Side-chain changes in a nanobody designed against a YlxR domain-containing protein

Target, a YlxR domain-containing protein from Bacilli: MKPRKIPMRKDIVTGEMVPKKELVRIVRTPEGNVILDPSNRANGRGAYISLSVDVAETAKKKRIFDKVFETKLEEQFYDELIAYVDHQAARKELFGDAK

Starting nanobody (VHH): EVQLVESGGGLVQPGGSLRLSCAASGRTSDILAMAWFRQAPGQEREFVAGIAVFTGKTLYADSVRGRFTNSRDNSKNTLYLQMNSLRAEDTAVYYCAASVGIRARSQEEPSDFDYWGQGTLVTVSS

A model of the two together, with the target as the first chain:
Amino acid sequence: MKPRKIPMRKDIVTGEMVPKKELVRIVRTPEGNVILDPSNRANGRGAYISLSVDVAETAKKKRIFDKVFETKLEEQFYDELIAYVDHQAARKELFGDAK
Amino acid sequence: EVQLVESGGGLVQPGGSLRLSCAASGRTSDILAMAWFRQAPGQEREFVAGIAVFTGKTLYADSVRGRFTNSRDNSKNTLYLQMNSLRAEDTAVYYCAASVGIRARSQEEPSDFDYWGQGTLVTVSS
């Protein structure tokens, strides 16, 4: 009996395949907007990174999403991404994966 | 989903102050940004003030900068707008808005927001 398939996505900073629930999505919509989209509600082509402050900081330093989405992103967007990831990582440490 | 309920509107004299509240309920942990918009009779909905939830960074329309203060209570899912030195041209229905995403540029357009309250009327009149 085959186990249930767990959705996996590539972390575009590290190159590692990671369960989708452990990632955060950044998306470019058909209208051309780039959005931090943790709820996965925005339409468009997504790129993912791990919920890790180190990974998010690396994404900012290398401007990974500028390259992936072929557009210049404001530094404030990366700062918001890092703050979101930092908050989520701290919550996971305090409450674990069950919460 | 997310529900937003504004309160605190009313009649106030020019030069007066008023504090608006926006209570969020539902899946509020999904909210990444909130904002106030306003709409005067015969005009389009206009951005007033915005706030990013996790950094607390605020943005103000030029017409209200220095007079209005946008803030969130870190223990509640409530957005506040403190309006000081009110003028007749501040008369409008004020709307609270929220988004579950952060755009990679300023979020000052109504289309940048996913959820809206019903509005609260502010009248500045002698």

The site comprised a target strand (Asn33 to Leu36), the loop after it (Asp37 and Pro38), and a helix face from Gln76 to Arg91 with neighboring Leu73. Both chains, including the nanobody, are numbered sequentially. All structures and binding effects came from computation, not experiment. Each round changed one nanobody residue in the baseline, the best design so far.

Round 1 put asparagine in place of Gly101 in CDR3, and predicted affinity rose. The starting design had no reliable binding pose, whereas Asn101 rested against target Ile35. Replacing a flexible glycine may have steadied the loop while adding contact surface. This design became the baseline.

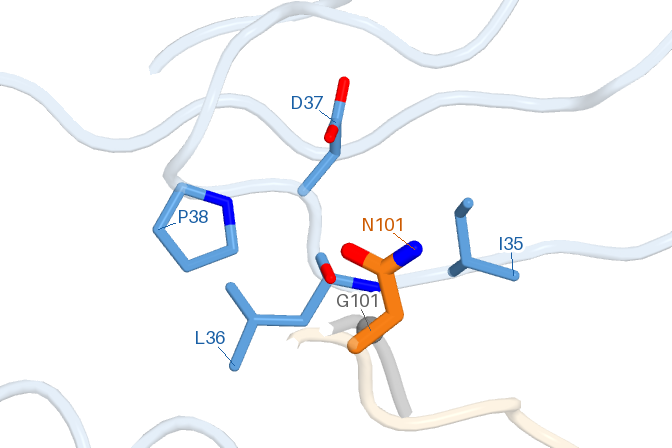
Asparagine in place of Gly101 near target Ile35, Leu36 and Asp37, with the old side chain gray, the new one orange and target residues blue. Each close-up shows one of several predicted models, with close polar atoms joined by dashes; the text follows the consensus of the predictions, so the two can differ.

In round 2, leucine in place of Ile102 in CDR3 had a negative predicted effect. Ile102 had formed a backbone-to-backbone hydrogen bond with target Leu36 and packed against Leu36, Phe77 and Glu80. Leucine left the pose uncertain, suggesting that isoleucine's shape mattered as well as its hydrophobicity. Ile102 stayed.

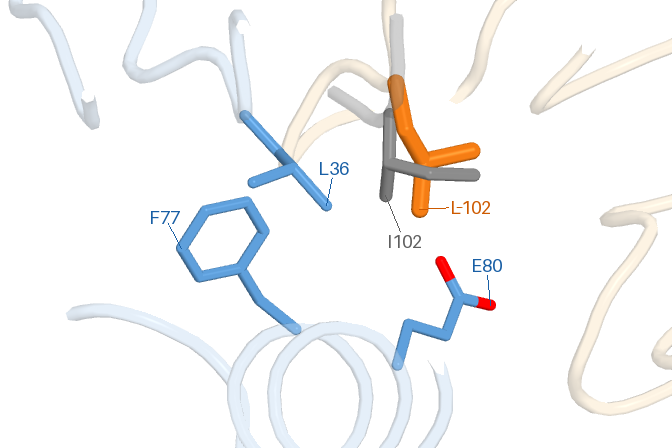
Leucine in place of Ile102, with target Leu36, Phe77 and Glu80.

Tyrosine in place of Arg103 in CDR3, tested in round 3, was expected to enhance affinity. Arginine had lain against target Ile35, and tyrosine covered both Ile35 and Asn33. The flat ring probably offered the strand a broader surface. Tyr103 was carried forward.

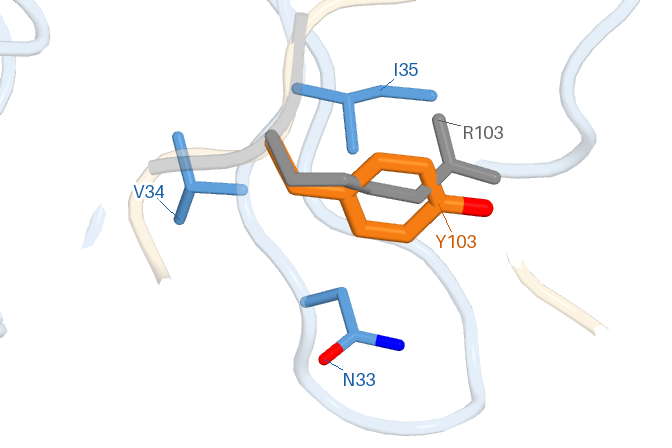
Tyrosine in place of Arg103, with target Asn33, Val34 and Ile35.

Round 4 tried aspartate in place of Asn101, and predicted affinity fell sharply. Asparagine had contacted target Ile35, but the variant had no dependable pose. Aspartate is similar in size, so its negative charge near target Asp37, or the loss of the amide hydrogen-bond donor, was a likely cause. Asn101 was kept.

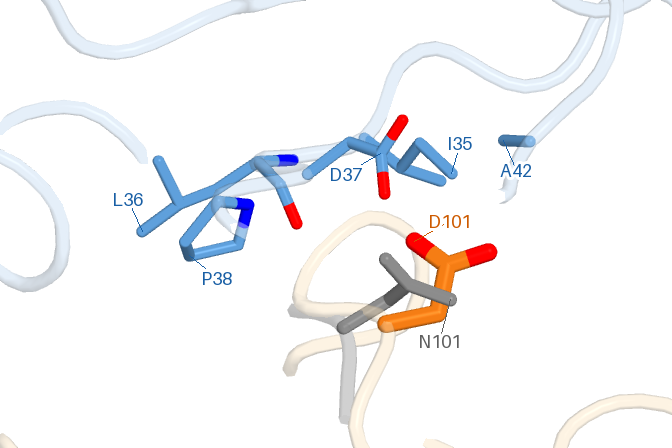
Aspartate in place of Asn101, laid onto the earlier design's pose, with target Ile35, Leu36 and Asp37.

With valine in place of Leu32 in CDR1 in round 5, the predicted effect was strongly negative. Leucine had packed against target Pro38 and Tyr84, linking the loop and the helix. With valine no clear pose emerged, perhaps because the shorter side chain could not span them. The change was dropped.

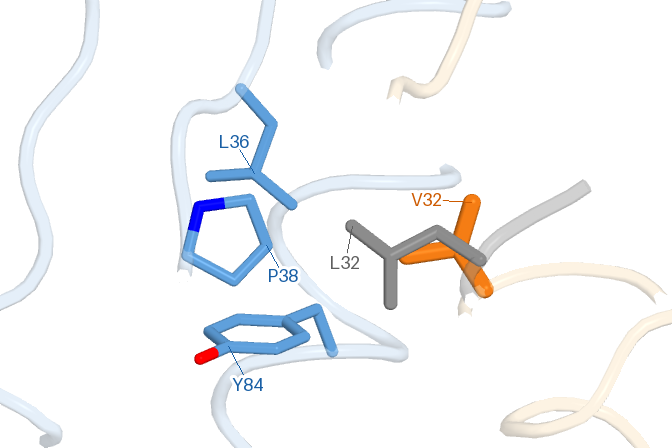
Valine in place of Leu32, with target Leu36, Pro38 and Tyr84.

Round 6 placed alanine at Val100 in CDR3, which was expected to reduce affinity greatly. Both residues only grazed target Leu36 and Pro38, so the contacts did not explain the loss. Valine may have supported the nanobody's own loop shape, and it was retained.

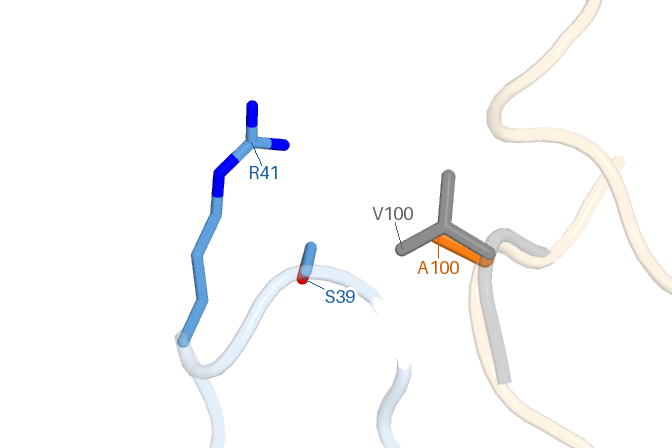
Alanine in place of Val100, with target Ser39 and Arg41.

In round 7, tyrosine in place of Arg105 in CDR3 lowered predicted affinity steeply. Arginine had hydrogen-bonded to target Asn33, and the variant could not be positioned reliably. A rigid ring was probably a poor substitute for a long, flexible donor. The baseline stood.

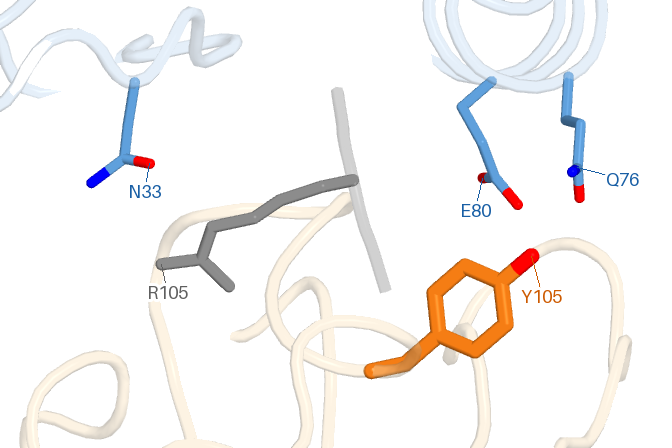
Tyrosine in place of Arg105, laid onto the earlier design's pose, with target Asn33, Gln76 and Glu80.

Leucine in place of Ala104 in CDR3 had a large negative predicted effect in round 8. Alanine had formed a backbone-to-backbone hydrogen bond with target Val34 and nestled against Val34 and Phe77. Leucine gave no settled pose, suggesting little room for extra bulk. Ala104 remained.

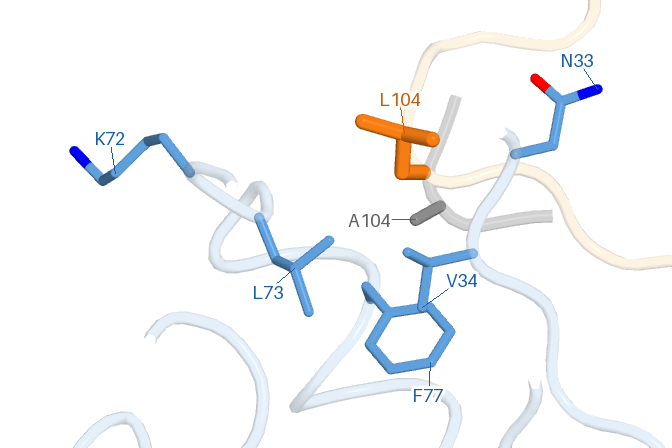
Leucine in place of Ala104, with target Val34, Leu73 and Phe77.

Round 9 introduced tyrosine in place of Phe54 in CDR2, and predicted affinity fell. Phenylalanine had packed against Tyr84 and His87 on the target helix. Tyrosine kept these contacts and added Ala83, while nanobody Asp30 gained a salt bridge with target Arg41. These gains left the decline unexplained, and the change was not adopted.

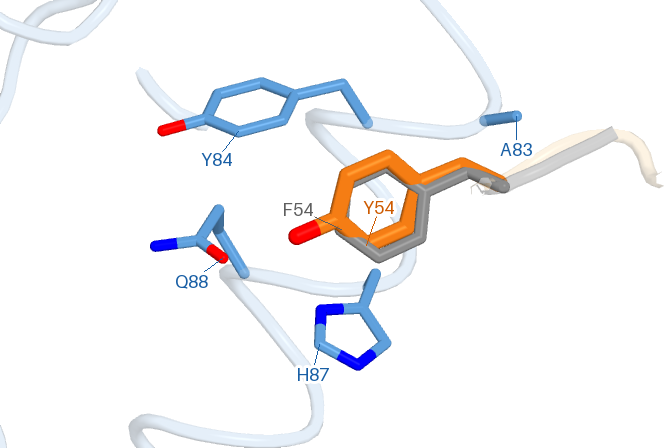
Tyrosine in place of Phe54, with target Ala83, Tyr84 and His87.

For lysine in place of Asp114 in CDR3, in round 10, the predicted effect was positive. Aspartate had made no consistent target contact, and lysine sat near target Arg41, a normally unfavorable pairing of like charges. However, nanobody Asn101 gained hydrogen bonds to target Asp37 and the backbone of Leu36. The benefit may therefore have been indirect, through an adjustment of CDR3. Lys114 joined the baseline.

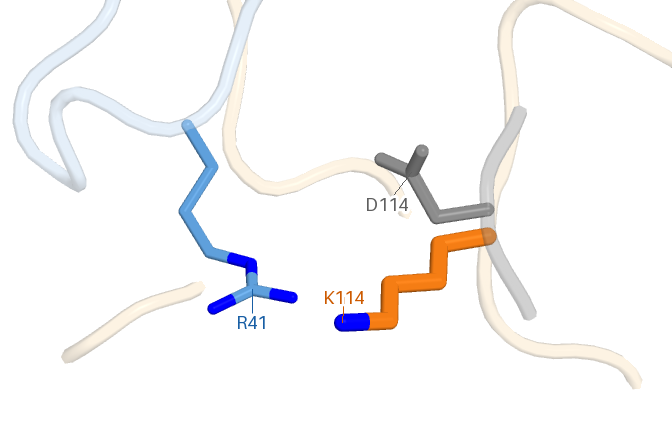
Lysine in place of Asp114, with target Arg41.

Round 11 put serine in place of Ala52 in CDR2, raising predicted affinity. Alanine had only brushed target Glu80, whereas serine hydrogen-bonded to it. The hydroxyl apparently gave the acidic side chain a partner at little cost in space. Ser52 was carried forward.

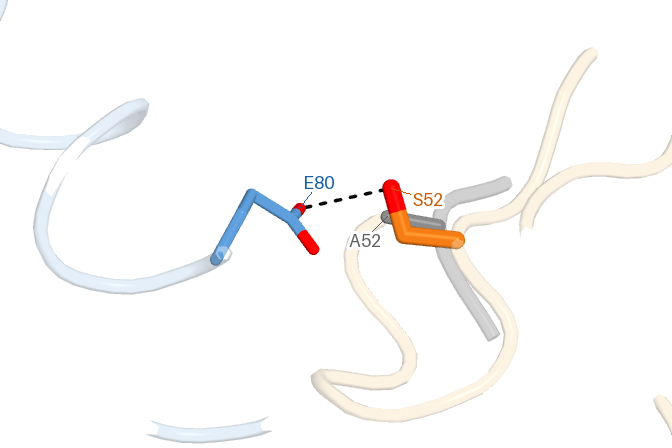
Serine in place of Ala52, with target Glu80.

Proline in place of Leu32, in round 12, was expected to reduce affinity markedly. Leucine had by then been packing against target Leu36, Pro38 and Tyr84, and proline held no lasting contact. Like valine, it probably lacked the reach, and it may also have distorted CDR1. Leu32 stayed.

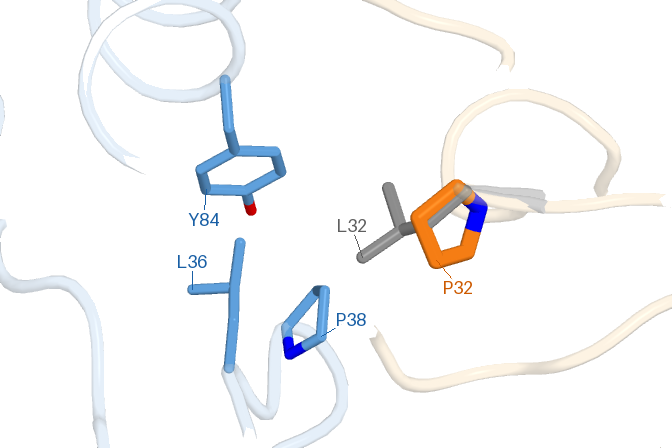
Proline in place of Leu32, with target Leu36, Pro38 and Tyr84.

In round 13, with leucine in place of Tyr103, predicted affinity dropped considerably. Leucine kept tyrosine's contact with target Ile35 but lost the one with Asn33. Arginine had also reached only Ile35, so coverage of both residues appeared to be tyrosine's advantage. The baseline was unchanged.

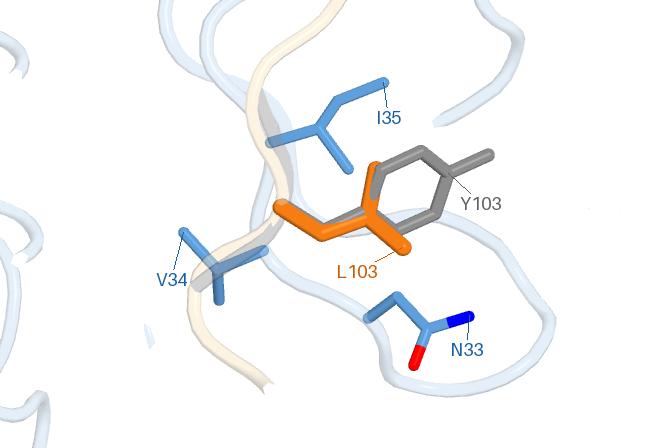
Leucine in place of Tyr103, with target Asn33, Val34 and Ile35.

Round 14 retested leucine in place of Ala104 on the updated baseline, and the predicted effect was again strongly negative. This time leucine preserved the backbone bond to target Val34 and the packing on Val34 and Phe77, and also reached Leu73. But nanobody Ile102 lost its contact with Phe77, suggesting that the larger side chain crowded out a neighbor. Alanine was kept.

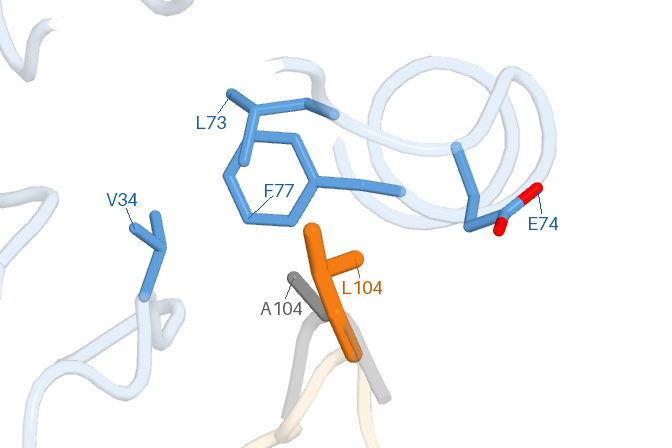
Leucine in place of Ala104, with target Val34, Leu73 and Phe77.

Asparagine in place of Arg105 was expected to reduce affinity in round 15. The hydrogen bond to target Asn33 disappeared, and no stable contact replaced it. Asparagine can also donate hydrogen bonds but was probably too short. Arg105 remained.

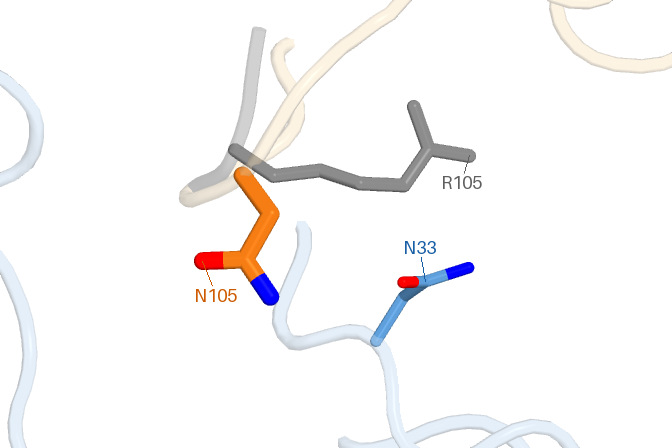
Asparagine in place of Arg105, with target Asn33.

In round 16, histidine in place of Ser52 left predicted affinity essentially unchanged. Histidine hydrogen-bonded to target Glu80, as serine had, and also packed against it. The shared bond, absent with alanine, seemed to matter more than size. Ser52 stayed in the baseline.

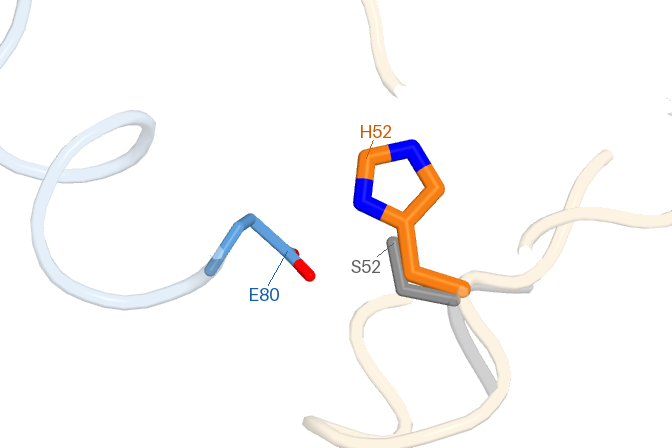
Histidine in place of Ser52, with target Glu80.

Round 17 returned to tyrosine in place of Phe54, and the predicted effect was about neutral. On this baseline both rings lay against target Ala83, Tyr84 and His87. As in round 9, the added hydroxyl brought no evident benefit, and Phe54 was retained.

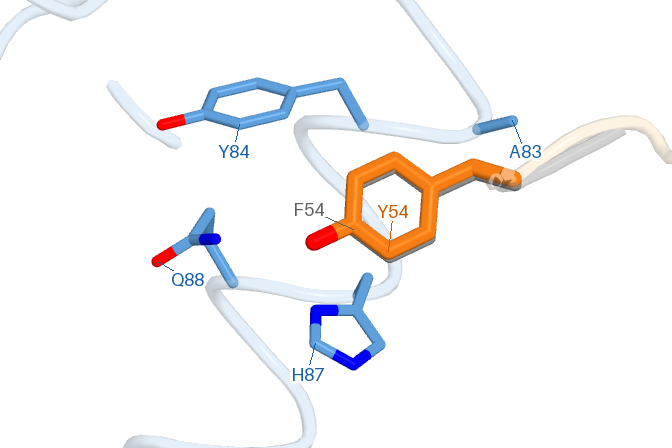
Tyrosine in place of Phe54, with target Ala83, Tyr84 and His87.

With phenylalanine in place of Lys57 in CDR2 in round 18, predicted affinity held about level. Both side chains rested against target Gln76, suggesting that this contact did not depend on charge. The change was not carried forward.

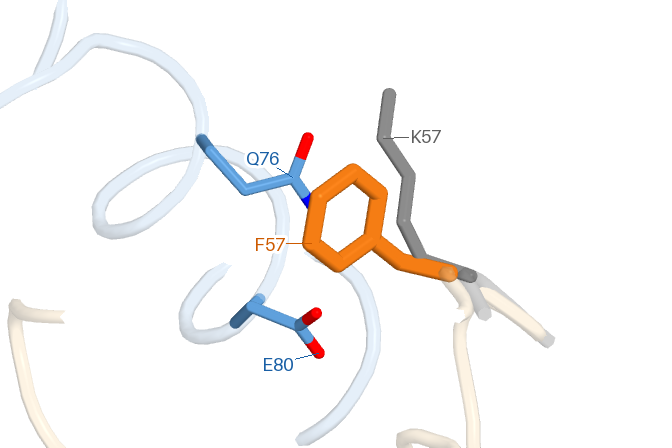
Phenylalanine in place of Lys57, with target Gln76 and Glu80.

The best design overall was the baseline from round 11, carrying Ser52, Asn101, Tyr103 and Lys114. Its predicted affinity was far above that of the start, and its interface was modelled with confidence.

Final nanobody: EVQLVESGGGLVQPGGSLRLSCAASGRTSDILAMAWFRQAPGQEREFVAGISVFTGKTLYADSVRGRFTNSRDNSKNTLYLQMNSLRAEDTAVYYCAASVNIYARSQEEPSDFKYWGQGTLVTVSS

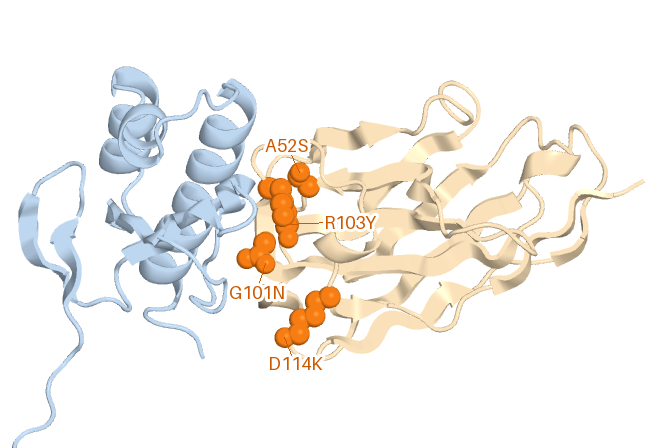
The whole final complex, with the target pale blue, the nanobody pale orange and the side chains that differ from the start as orange spheres.

The predictions favored a CDR3 running along the target strand, with backbone hydrogen bonds from Ile102 to target Leu36 and from Ala104 to target Val34. They favored isoleucine at 102 and a small residue at 104, both against target Phe77. Around these, they preferred a neutral amide at 101 for target Leu36 and Asp37, an aromatic ring at 103 over target Asn33 and Ile35, and a long donor at 105 for Asn33. Valine at 100 and lysine at 114 were also preferred, probably for indirect reasons.

In CDR1 and CDR2, the predictions favored leucine at 32 against target Leu36, Pro38 and Tyr84, and a hydrogen-bond donor at 52 for target Glu80, which the unvaried Thr55 also bonded. Phenylalanine at 54 sufficed against the helix, and position 57 tolerated either lysine or phenylalanine. The changes to avoid, by these predictions, were shorter side chains at 32 or 100, a negative charge at 101, leucine at 102, 103 or 104, and tyrosine or asparagine at 105.